Designing a minibinder against MraZ

The target is the bacterial transcriptional regulator MraZ.

Target sequence: MYLVQSGKKWDNISFELDQADMLIGRSDSKIDEKNRISFPKKFRKELGDNLIVTQGFEGSLIVISKDQLKLLLEGTEGKPIIDKAARETERFLLGSAEEVKLDDKGRFIIPEHLRKYANLSQEVSCLGIIRYVQIWDKKQWEEHNKELIENIEPITEKLSDDPSRGSGQAK

Starting binder sequence: SEYEKAMKIALELVSGAAERFKNGETLKEVVRAVLKKLEKINSGSGMLELEIIPLAVDSVMTRYEKLNS

Structure prediction before any mutation:
Amino acid sequence: MYLVQSGKKWDNISFELDQADMLIGRSDSKIDEKNRISFPKKFRKELGDNLIVTQGFEGSLIVISKDQLKLLLEGTEGKPIIDKAARETERFLLGSAEEVKLDDKGRFIIPEHLRKYANLSQEVSCLGIIRYVQIWDKKQWEEHNKELIENIEPITEKLSDDPSRGSGQAK
Amino acid sequence: SEYEKAMKIALELVSGAAERFKNGETLKEVVRAVLKKLEKINSGSGMLELEIIPLAVDSVMTRYEKLNS
Repeated sequence: MYLVQSGKKWDNISFELDQADMLIGRSDSKIDEKNRISFPKKFRKELGDNLIVTQGFEGSLIVISKDQLKLLLEGTEGKPIIDKAARETERFLLGSAEEVKLDDKGRFIIPEHLRKYANLSQEVSCLGIIRYVQIWDKKQWEEHNKELIENIEPITEKLSDDPSRGSGQAK
Repeated sequence: SEYEKAMKIALELVSGAAERFKNGETLKEVVRAVLKKLEKINSGSGMLELEIIPLAVDSVMTRYEKLNS
């Protein structure tokens, strides 16, 4: 069963993965003196030239196309419990969202309030997350990545596909 | 906290990723496997793509880079 309690979100992800055009991988980049990021070439083809940038979680930014943002938000609609979370998600994403346009050299200006939210310096890391790109300050990404590495525990991995309770080791 | 809960779920979803890489699976194939596990889990919220998926994908990429660096 797909995770479709709130809409089309999961069905769209599955179809995109079958087409093998998911955004994935990391690319470091720089922000110039005019606050333009050189957006990685490997993500430009899939996202197009007219993008939305907004705040993400943990001090990251999200770069996404309008069409994909609409699909992402549609995945949060419909259920009474989800309605509260959906409105909080919409407020979080749309309240800080700005349209940006890639120039001929694949750059766009990151709006000031988003640069401040993400504490961006001149070096950034861009990560493909299937349908959108995260932008992190590179040092903050390294701290986040360190946390991910420290939670990787080879001796605690299990071969079991046991579900949903949040512990892969417990039965 | 919501972040710690999402991280715990993400790390469970990515269990076994290192073995899959050692067995020759590509980054895209392992991400597909993680997302398929996610299909089996009732997350109960509509914020799945915004919180759990990025953490899971970041964790898969981190394991990939560590094993192939």

All structures and binding outcomes here are computed predictions, and none has been measured in an experiment.

What happens when the binder's third helix takes T to V at position 62 and E to Q at position 65? The predicted effect is strongly negative, so the starting design remains the incumbent, the best so far. In the incumbent, T62 hydrogen-bonds to target N145 and E65 forms a salt bridge with target R26. Valine lacks the hydroxyl and glutamine the charge. Either loss could explain why the new design cannot be placed reliably on the target.

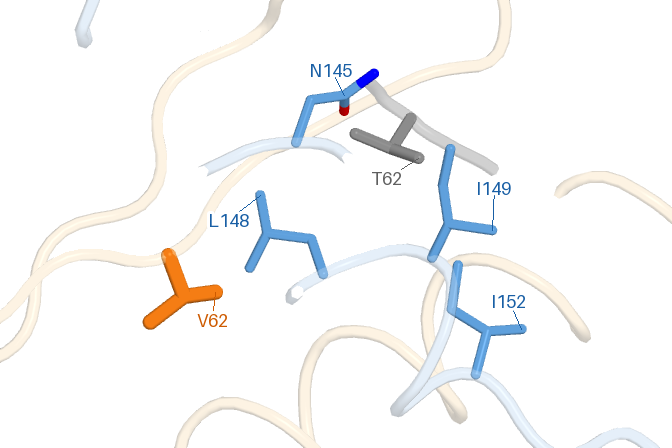
T to V at position 62, overlaid on the earlier pose, with the old side chain gray, the new one orange, and target N145, L148, I149 and I152 blue. These views use one predicted model apiece and draw its polar contacts as dashes; the text goes by what most predictions agree on, which may be fewer bonds.

How about E to Y at position 12, in the first helix, with E to F at position 51, in the third? The predicted effect is sharply negative, and no dependable binding mode emerges. Binder E12 has no lasting contact, whereas E51 lies against target F57. Crowding from a ring at 51 is plausible, but the mutations are not separated.

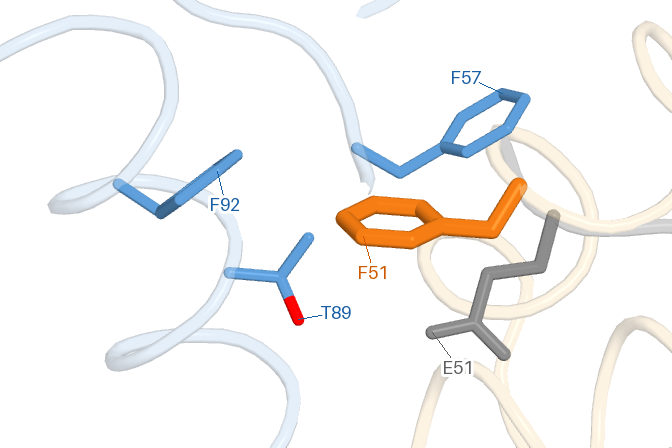
E to F at position 51, with target F57, T89 and F92.

What does G to S at position 46, in the third helix, do alone? Its predicted effect is strongly negative, leaving the binder's placement uncertain. G46 only grazes target T76. Even a small side chain may not fit here, though so faint a contact explains little.

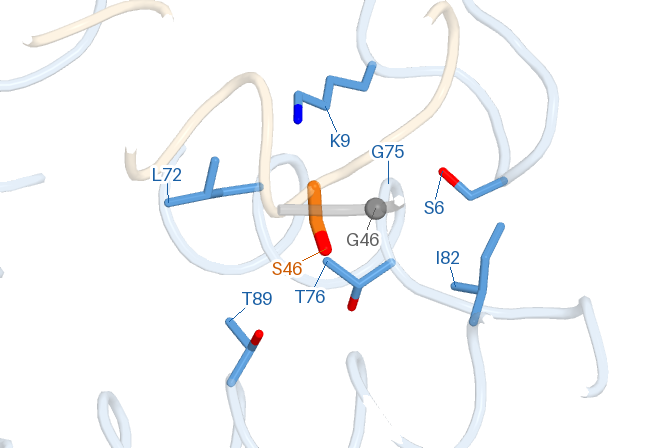
G to S at position 46, overlaid on the earlier pose, with target L72, G75 and T76.

What if the third helix takes M to L at position 61 and R to I at position 63? The predicted effect is positive, and this design becomes the incumbent. L61 keeps methionine's contact with target G25 but gives up I24 and L127. I63 meets target I152, as arginine does, and binder T62 now reaches it too. A hydrophobic partner may suit I152 better, although either mutation could be responsible.

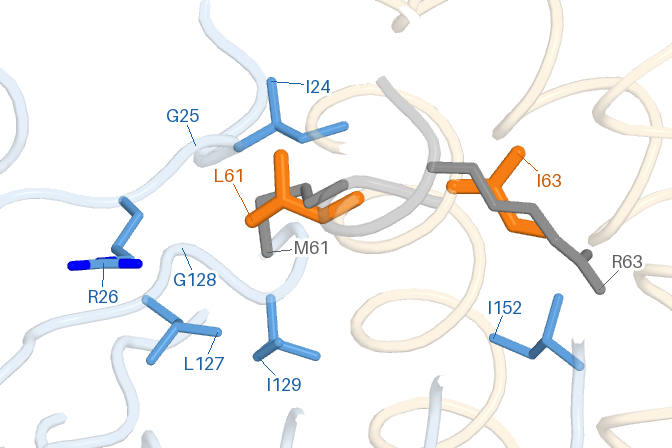
M to L at position 61 and R to I at position 63, with target I24, G25, L127 and I152.

How does that helix respond to E to D at position 51 and L to F at position 55? The pair has a negative predicted effect. F55 gains fuller contact with target H144 and L148, but D51, still against target F57, brings its charge near target E58. The binder shifts, and its M47 and V57 lose target T89 and I129, respectively. Repulsion or displacement may outweigh the added packing.

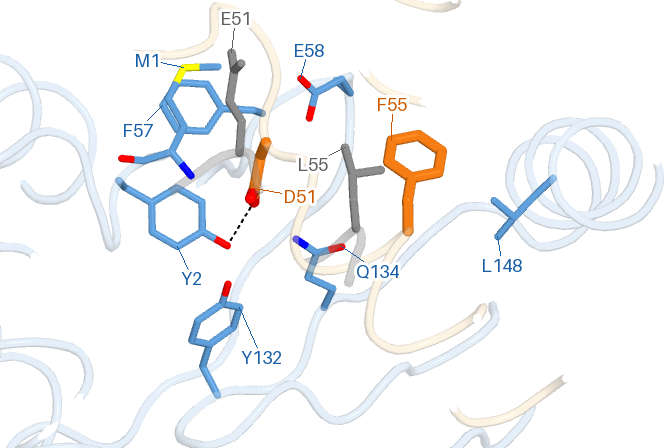
E to D at position 51 and L to F at position 55, with target F57, E58 and L148.

What follows from Y to L at position 3, in the first helix, and S to G at position 43, in a loop? The prediction is negative. Y3 rests against target E58, which the shorter leucine hardly reaches, while neither residue at 43 holds a contact. Lost packing or a floppier loop could be the cost.

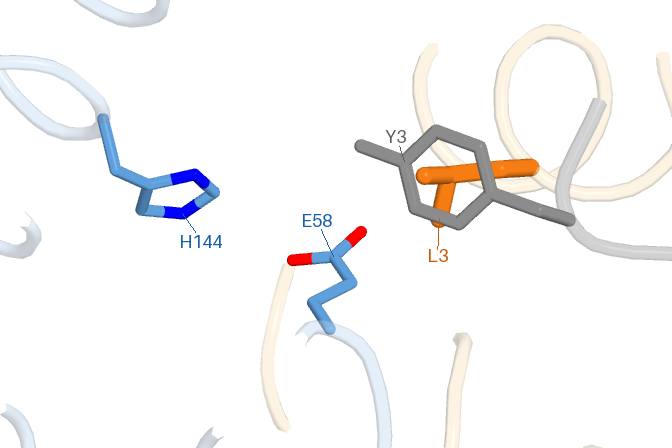
Y to L at position 3, with target E58 and H144.

What about E to Q at position 12 with V to F at position 31, in the second helix? A large negative effect is predicted, with no trustworthy pose. Binder E12 has no regular partner, but V31 nestles against target M22 and I24. Phenylalanine may be too bulky for that patch, though it is not tested alone.

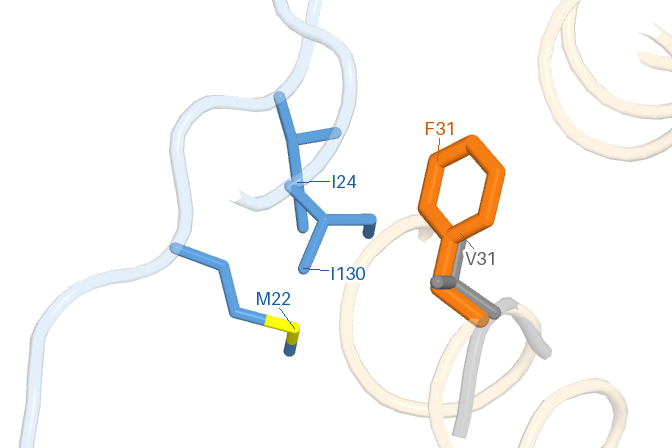
V to F at position 31, with target M22, I24 and I130.

How does E to I at position 65 fare by itself? The predicted effect is strongly negative, and the complex is no longer modelled with confidence. In this incumbent E65 only brushes target R26, but their salt bridge in the starting design suggests an attraction that isoleucine cannot supply.

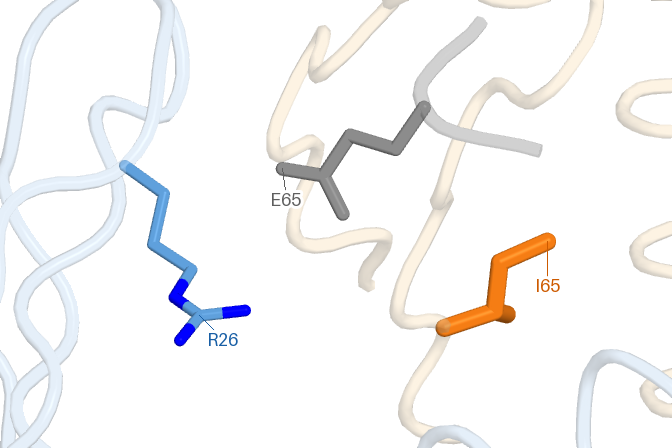
E to I at position 65, overlaid on the earlier pose, with target R26.

What comes of K to L at position 8, in the first helix, and E to N at position 49, in the third? Together they have a negative predicted effect. Position 8 makes no persistent contact before or after, and N49 lies against target W10 just as E49 does. The contacts do not explain this result.

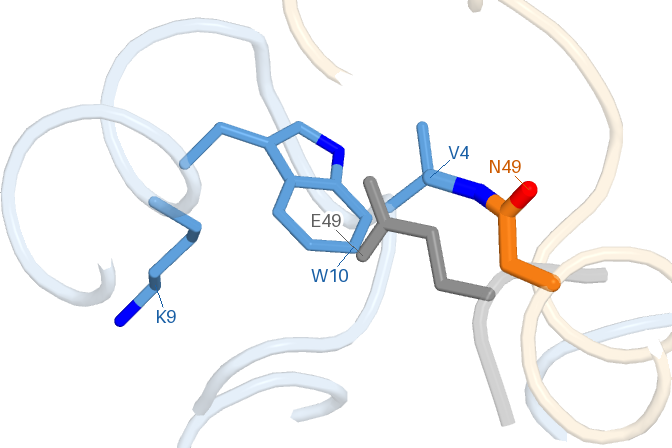
E to N at position 49, with target V4, K9 and W10.

And E to Q at position 51 alone? Here the predicted effect is positive, and Q51 joins the incumbent. Glutamine is about as long as glutamate and keeps the contact with target F57. The likely benefit is the removal of a negative charge in the neighborhood of target E58.

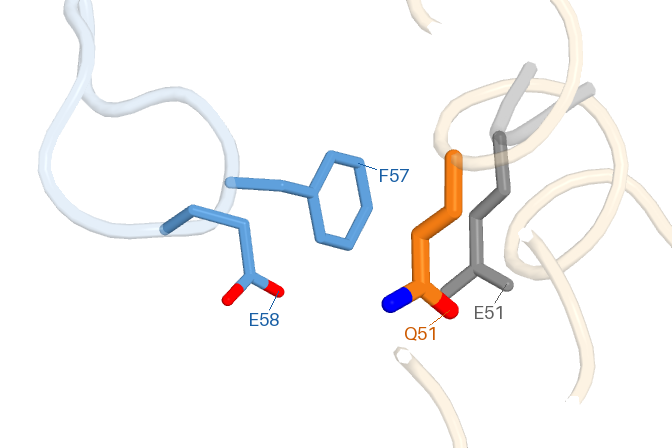
E to Q at position 51, with target F57 and E58.

What is the effect of S to M at position 15, in the first helix? It is predicted to be neutral, so the incumbent stays. Serine skims target I155 and L159, while methionine settles against I155. An added hydrophobic contact need not improve a design.

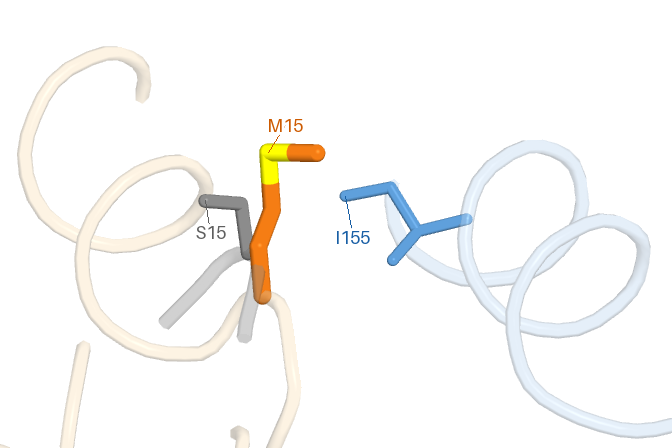
S to M at position 15, with target I155.

What if a design combines K to L at position 22, R to Y at position 32, K to S at position 36 and M to N at position 47? The predicted effect is heavily negative. In the first helix, L22 meets target L159. In the second, Y32 spreads over target W10, I13, S14 and L17, and S36 also meets W10. In the third, however, N47 retains only T89 from methionine's target patch of F57, E88, T89 and F92. A short polar residue may suit that partly aromatic surface poorly, but the cause is not isolated.

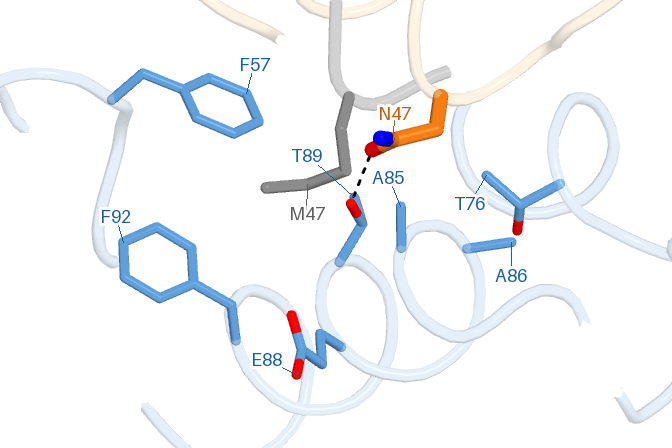
M to N at position 47, with target F57, E88, T89 and F92.

How do D to Q at position 58 and S to F at position 59 play out in the third helix? Their predicted effect is positive, and both are carried forward. Q58 keeps aspartate's contact with target W141 and, being longer, reaches Q134 and H144 with hydrogen bonds. F59 covers target L148, N151 and I152, a surface that serine scarcely reaches. Binder Q51 also gains a hydrogen bond to target E58. Both polar pairing and hydrophobic burial may contribute.

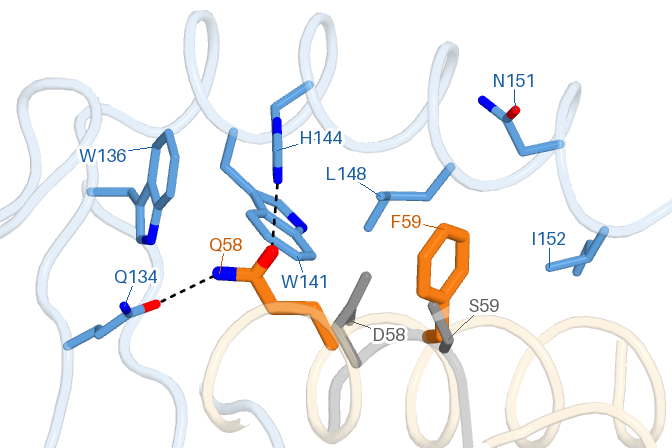
D to Q at position 58 and S to F at position 59, with target Q134, W141, H144, L148 and I152.

What about L to F at position 11, in the first helix, and E to R at position 39, in the second? The prediction is essentially unchanged, and neither is kept. F11 extends leucine's contact with target N151 to I152 and I155. R39 removes an acid near target D11 but only grazes target S14. Meanwhile binder Q51 loses its hydrogen bond to target E58, so gains and losses may cancel.

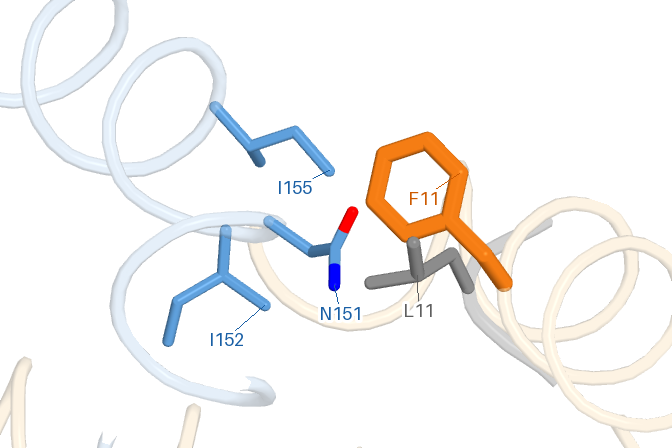
L to F at position 11, with target N151, I152 and I155.

Where do L to Q at position 35, in the second helix, and I to T at position 53, in the third, lead? The predicted effect is neutral, and the incumbent holds. Q35 preserves the contact with target I130, while position 53 trades target W10 for I129. The binder shifts, gaining a salt bridge from its K22 to target D162 but losing a hydrogen bond from its R32 to the backbone of target L17. These and other exchanges seem to balance.

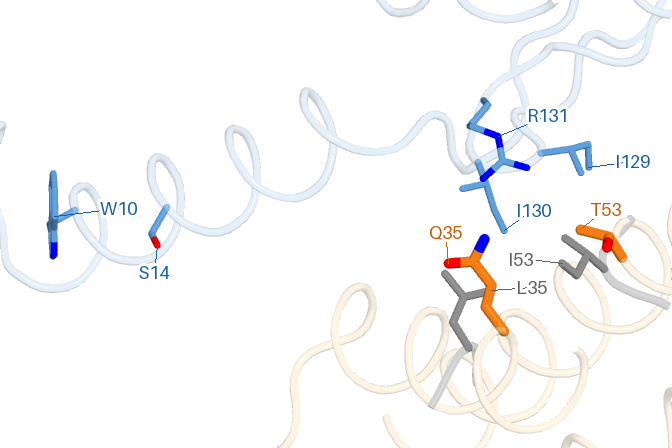
L to Q at position 35 and I to T at position 53, with target W10, I129 and I130.

What results from S to F at position 43, I to T at position 53, L to M at position 61 and K to E at position 66? A positive effect is predicted, making this the new incumbent. The restored M61 adds target L127 to leucine's I24 and G25. Near the end of the third helix, E66 lies along target I149 and I152, where lysine merely brushes I149. F43 finds no stable partner, and T53 leaves target W10 for a faint touch on I130. Fuller packing at 61 and 66 is a reasonable explanation, but no single mutation can be credited.

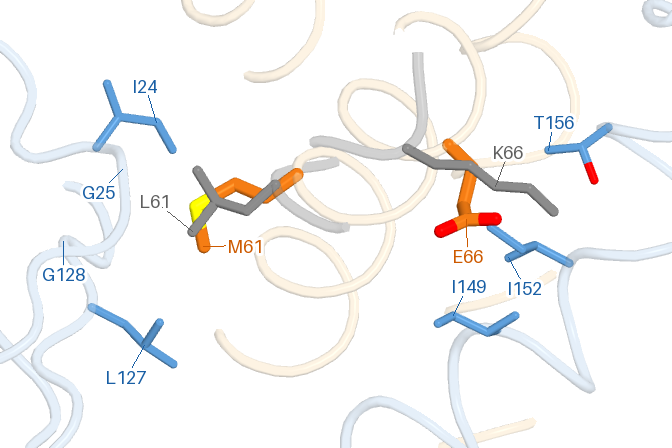
L to M at position 61 and K to E at position 66, with target I24, G25, L127, I149 and I152.

What does Q to N at position 58 do? Its predicted effect is neutral, so Q58 stays. The shorter amide keeps target Q134 and W141, drops the hydrogen bond to H144 and gains a backbone hydrogen bond with R26. Binder M61 loses target L127. Either amide appears to suit this site.

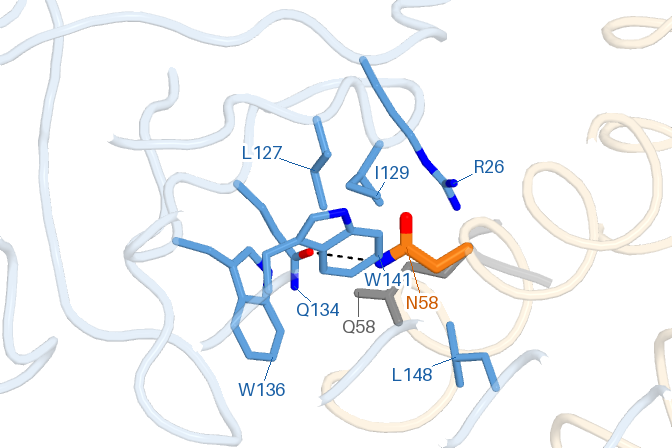
Q to N at position 58, with target R26, L127, Q134 and W141.

How about Q to M at position 58 with E to S at position 65? This pair is negative in the prediction. M58 lies against target L127 and W141 but loses the hydrogen bonds to Q134 and H144, and S65 gives up the salt bridge to target R26. The bond from binder Q51 to target E58 also disappears. Packing apparently fails to replace these polar links, though each mutation's share is unknown.

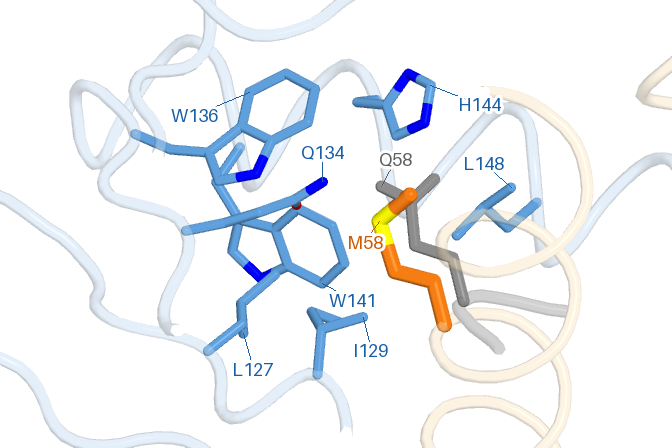
Q to M at position 58, with target L127, Q134, W141 and H144.

What happens with E to R at position 39, M to F at position 47, Q to E at position 51 and P to T at position 54? The net predicted effect is neutral, and the incumbent stands. R39 removes the like-charge pairing with target D11, while E51 creates one with target E58 in place of a hydrogen bond. F47 keeps target F57, T89 and F92 but loses E88. In the third helix, T54 retains proline's contact with target I129, adds F57 and hydrogen-bonds to Y132. Such gains may offset the acid's return at 51.

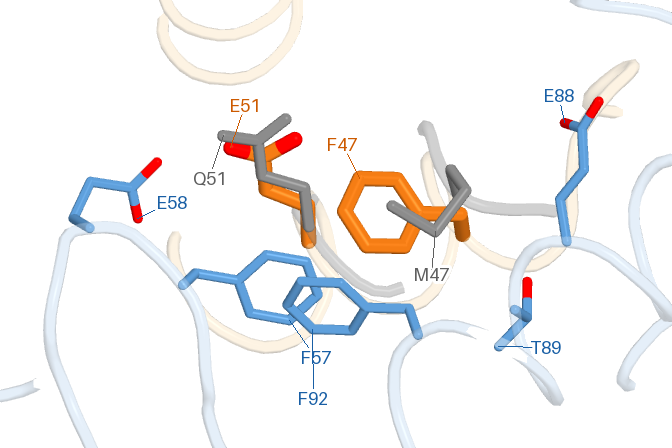
M to F at position 47 and Q to E at position 51, with target F57, E58, T89 and F92.

The best design overall carries F43, Q51, T53, Q58, F59, I63 and E66, with position 61 back at its original methionine. Relative to the start, the predicted effect is strongly positive, and the interface is modelled with confidence.

Final binder sequence: SEYEKAMKIALELVSGAAERFKNGETLKEVVRAVLKKLEKINFGSGMLELQITPLAVQFVMTIYEELNS

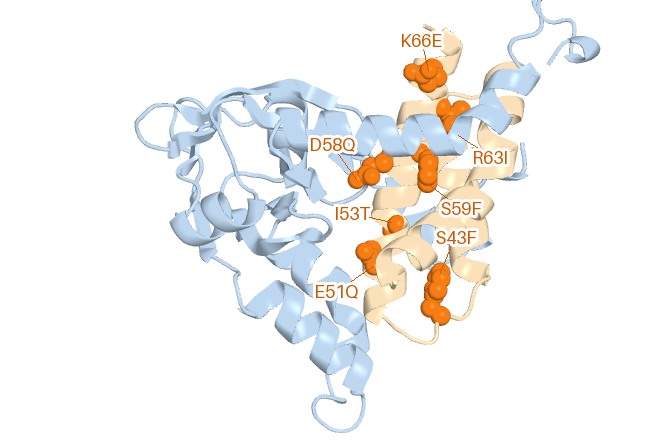
The whole final complex, with the target pale blue, the binder pale orange and side chains that differ from the start as orange spheres.

The predictions favor a binder whose third helix carries most of the interface, mixing hydrophobic packing with specific polar links. On the hydrophobic side, they favor a large nonpolar residue at 47 for target F57 and F92, methionine at 61 for target I24, G25 and L127, and F59 and I63 around target I152, although these preferences come from combined mutations. Binder L50 and V57, never varied, add further packing. The second helix covers target M22, I24 and I130, and binder Y3 reaches target E58 and E147.

On the polar side, the predictions favor a neutral glutamine at 51 beside target E58, an amide at 58 for target Q134, a hydroxyl at 62 for target N145, and an acid at 65 facing target R26. They argue most directly against serine in place of binder G46 and isoleucine in place of E65. More tentatively, they advise against aromatic rings at 31 or 51, a short polar residue at 47, and trading hydrogen bonds and salt bridges for extra hydrophobic contact.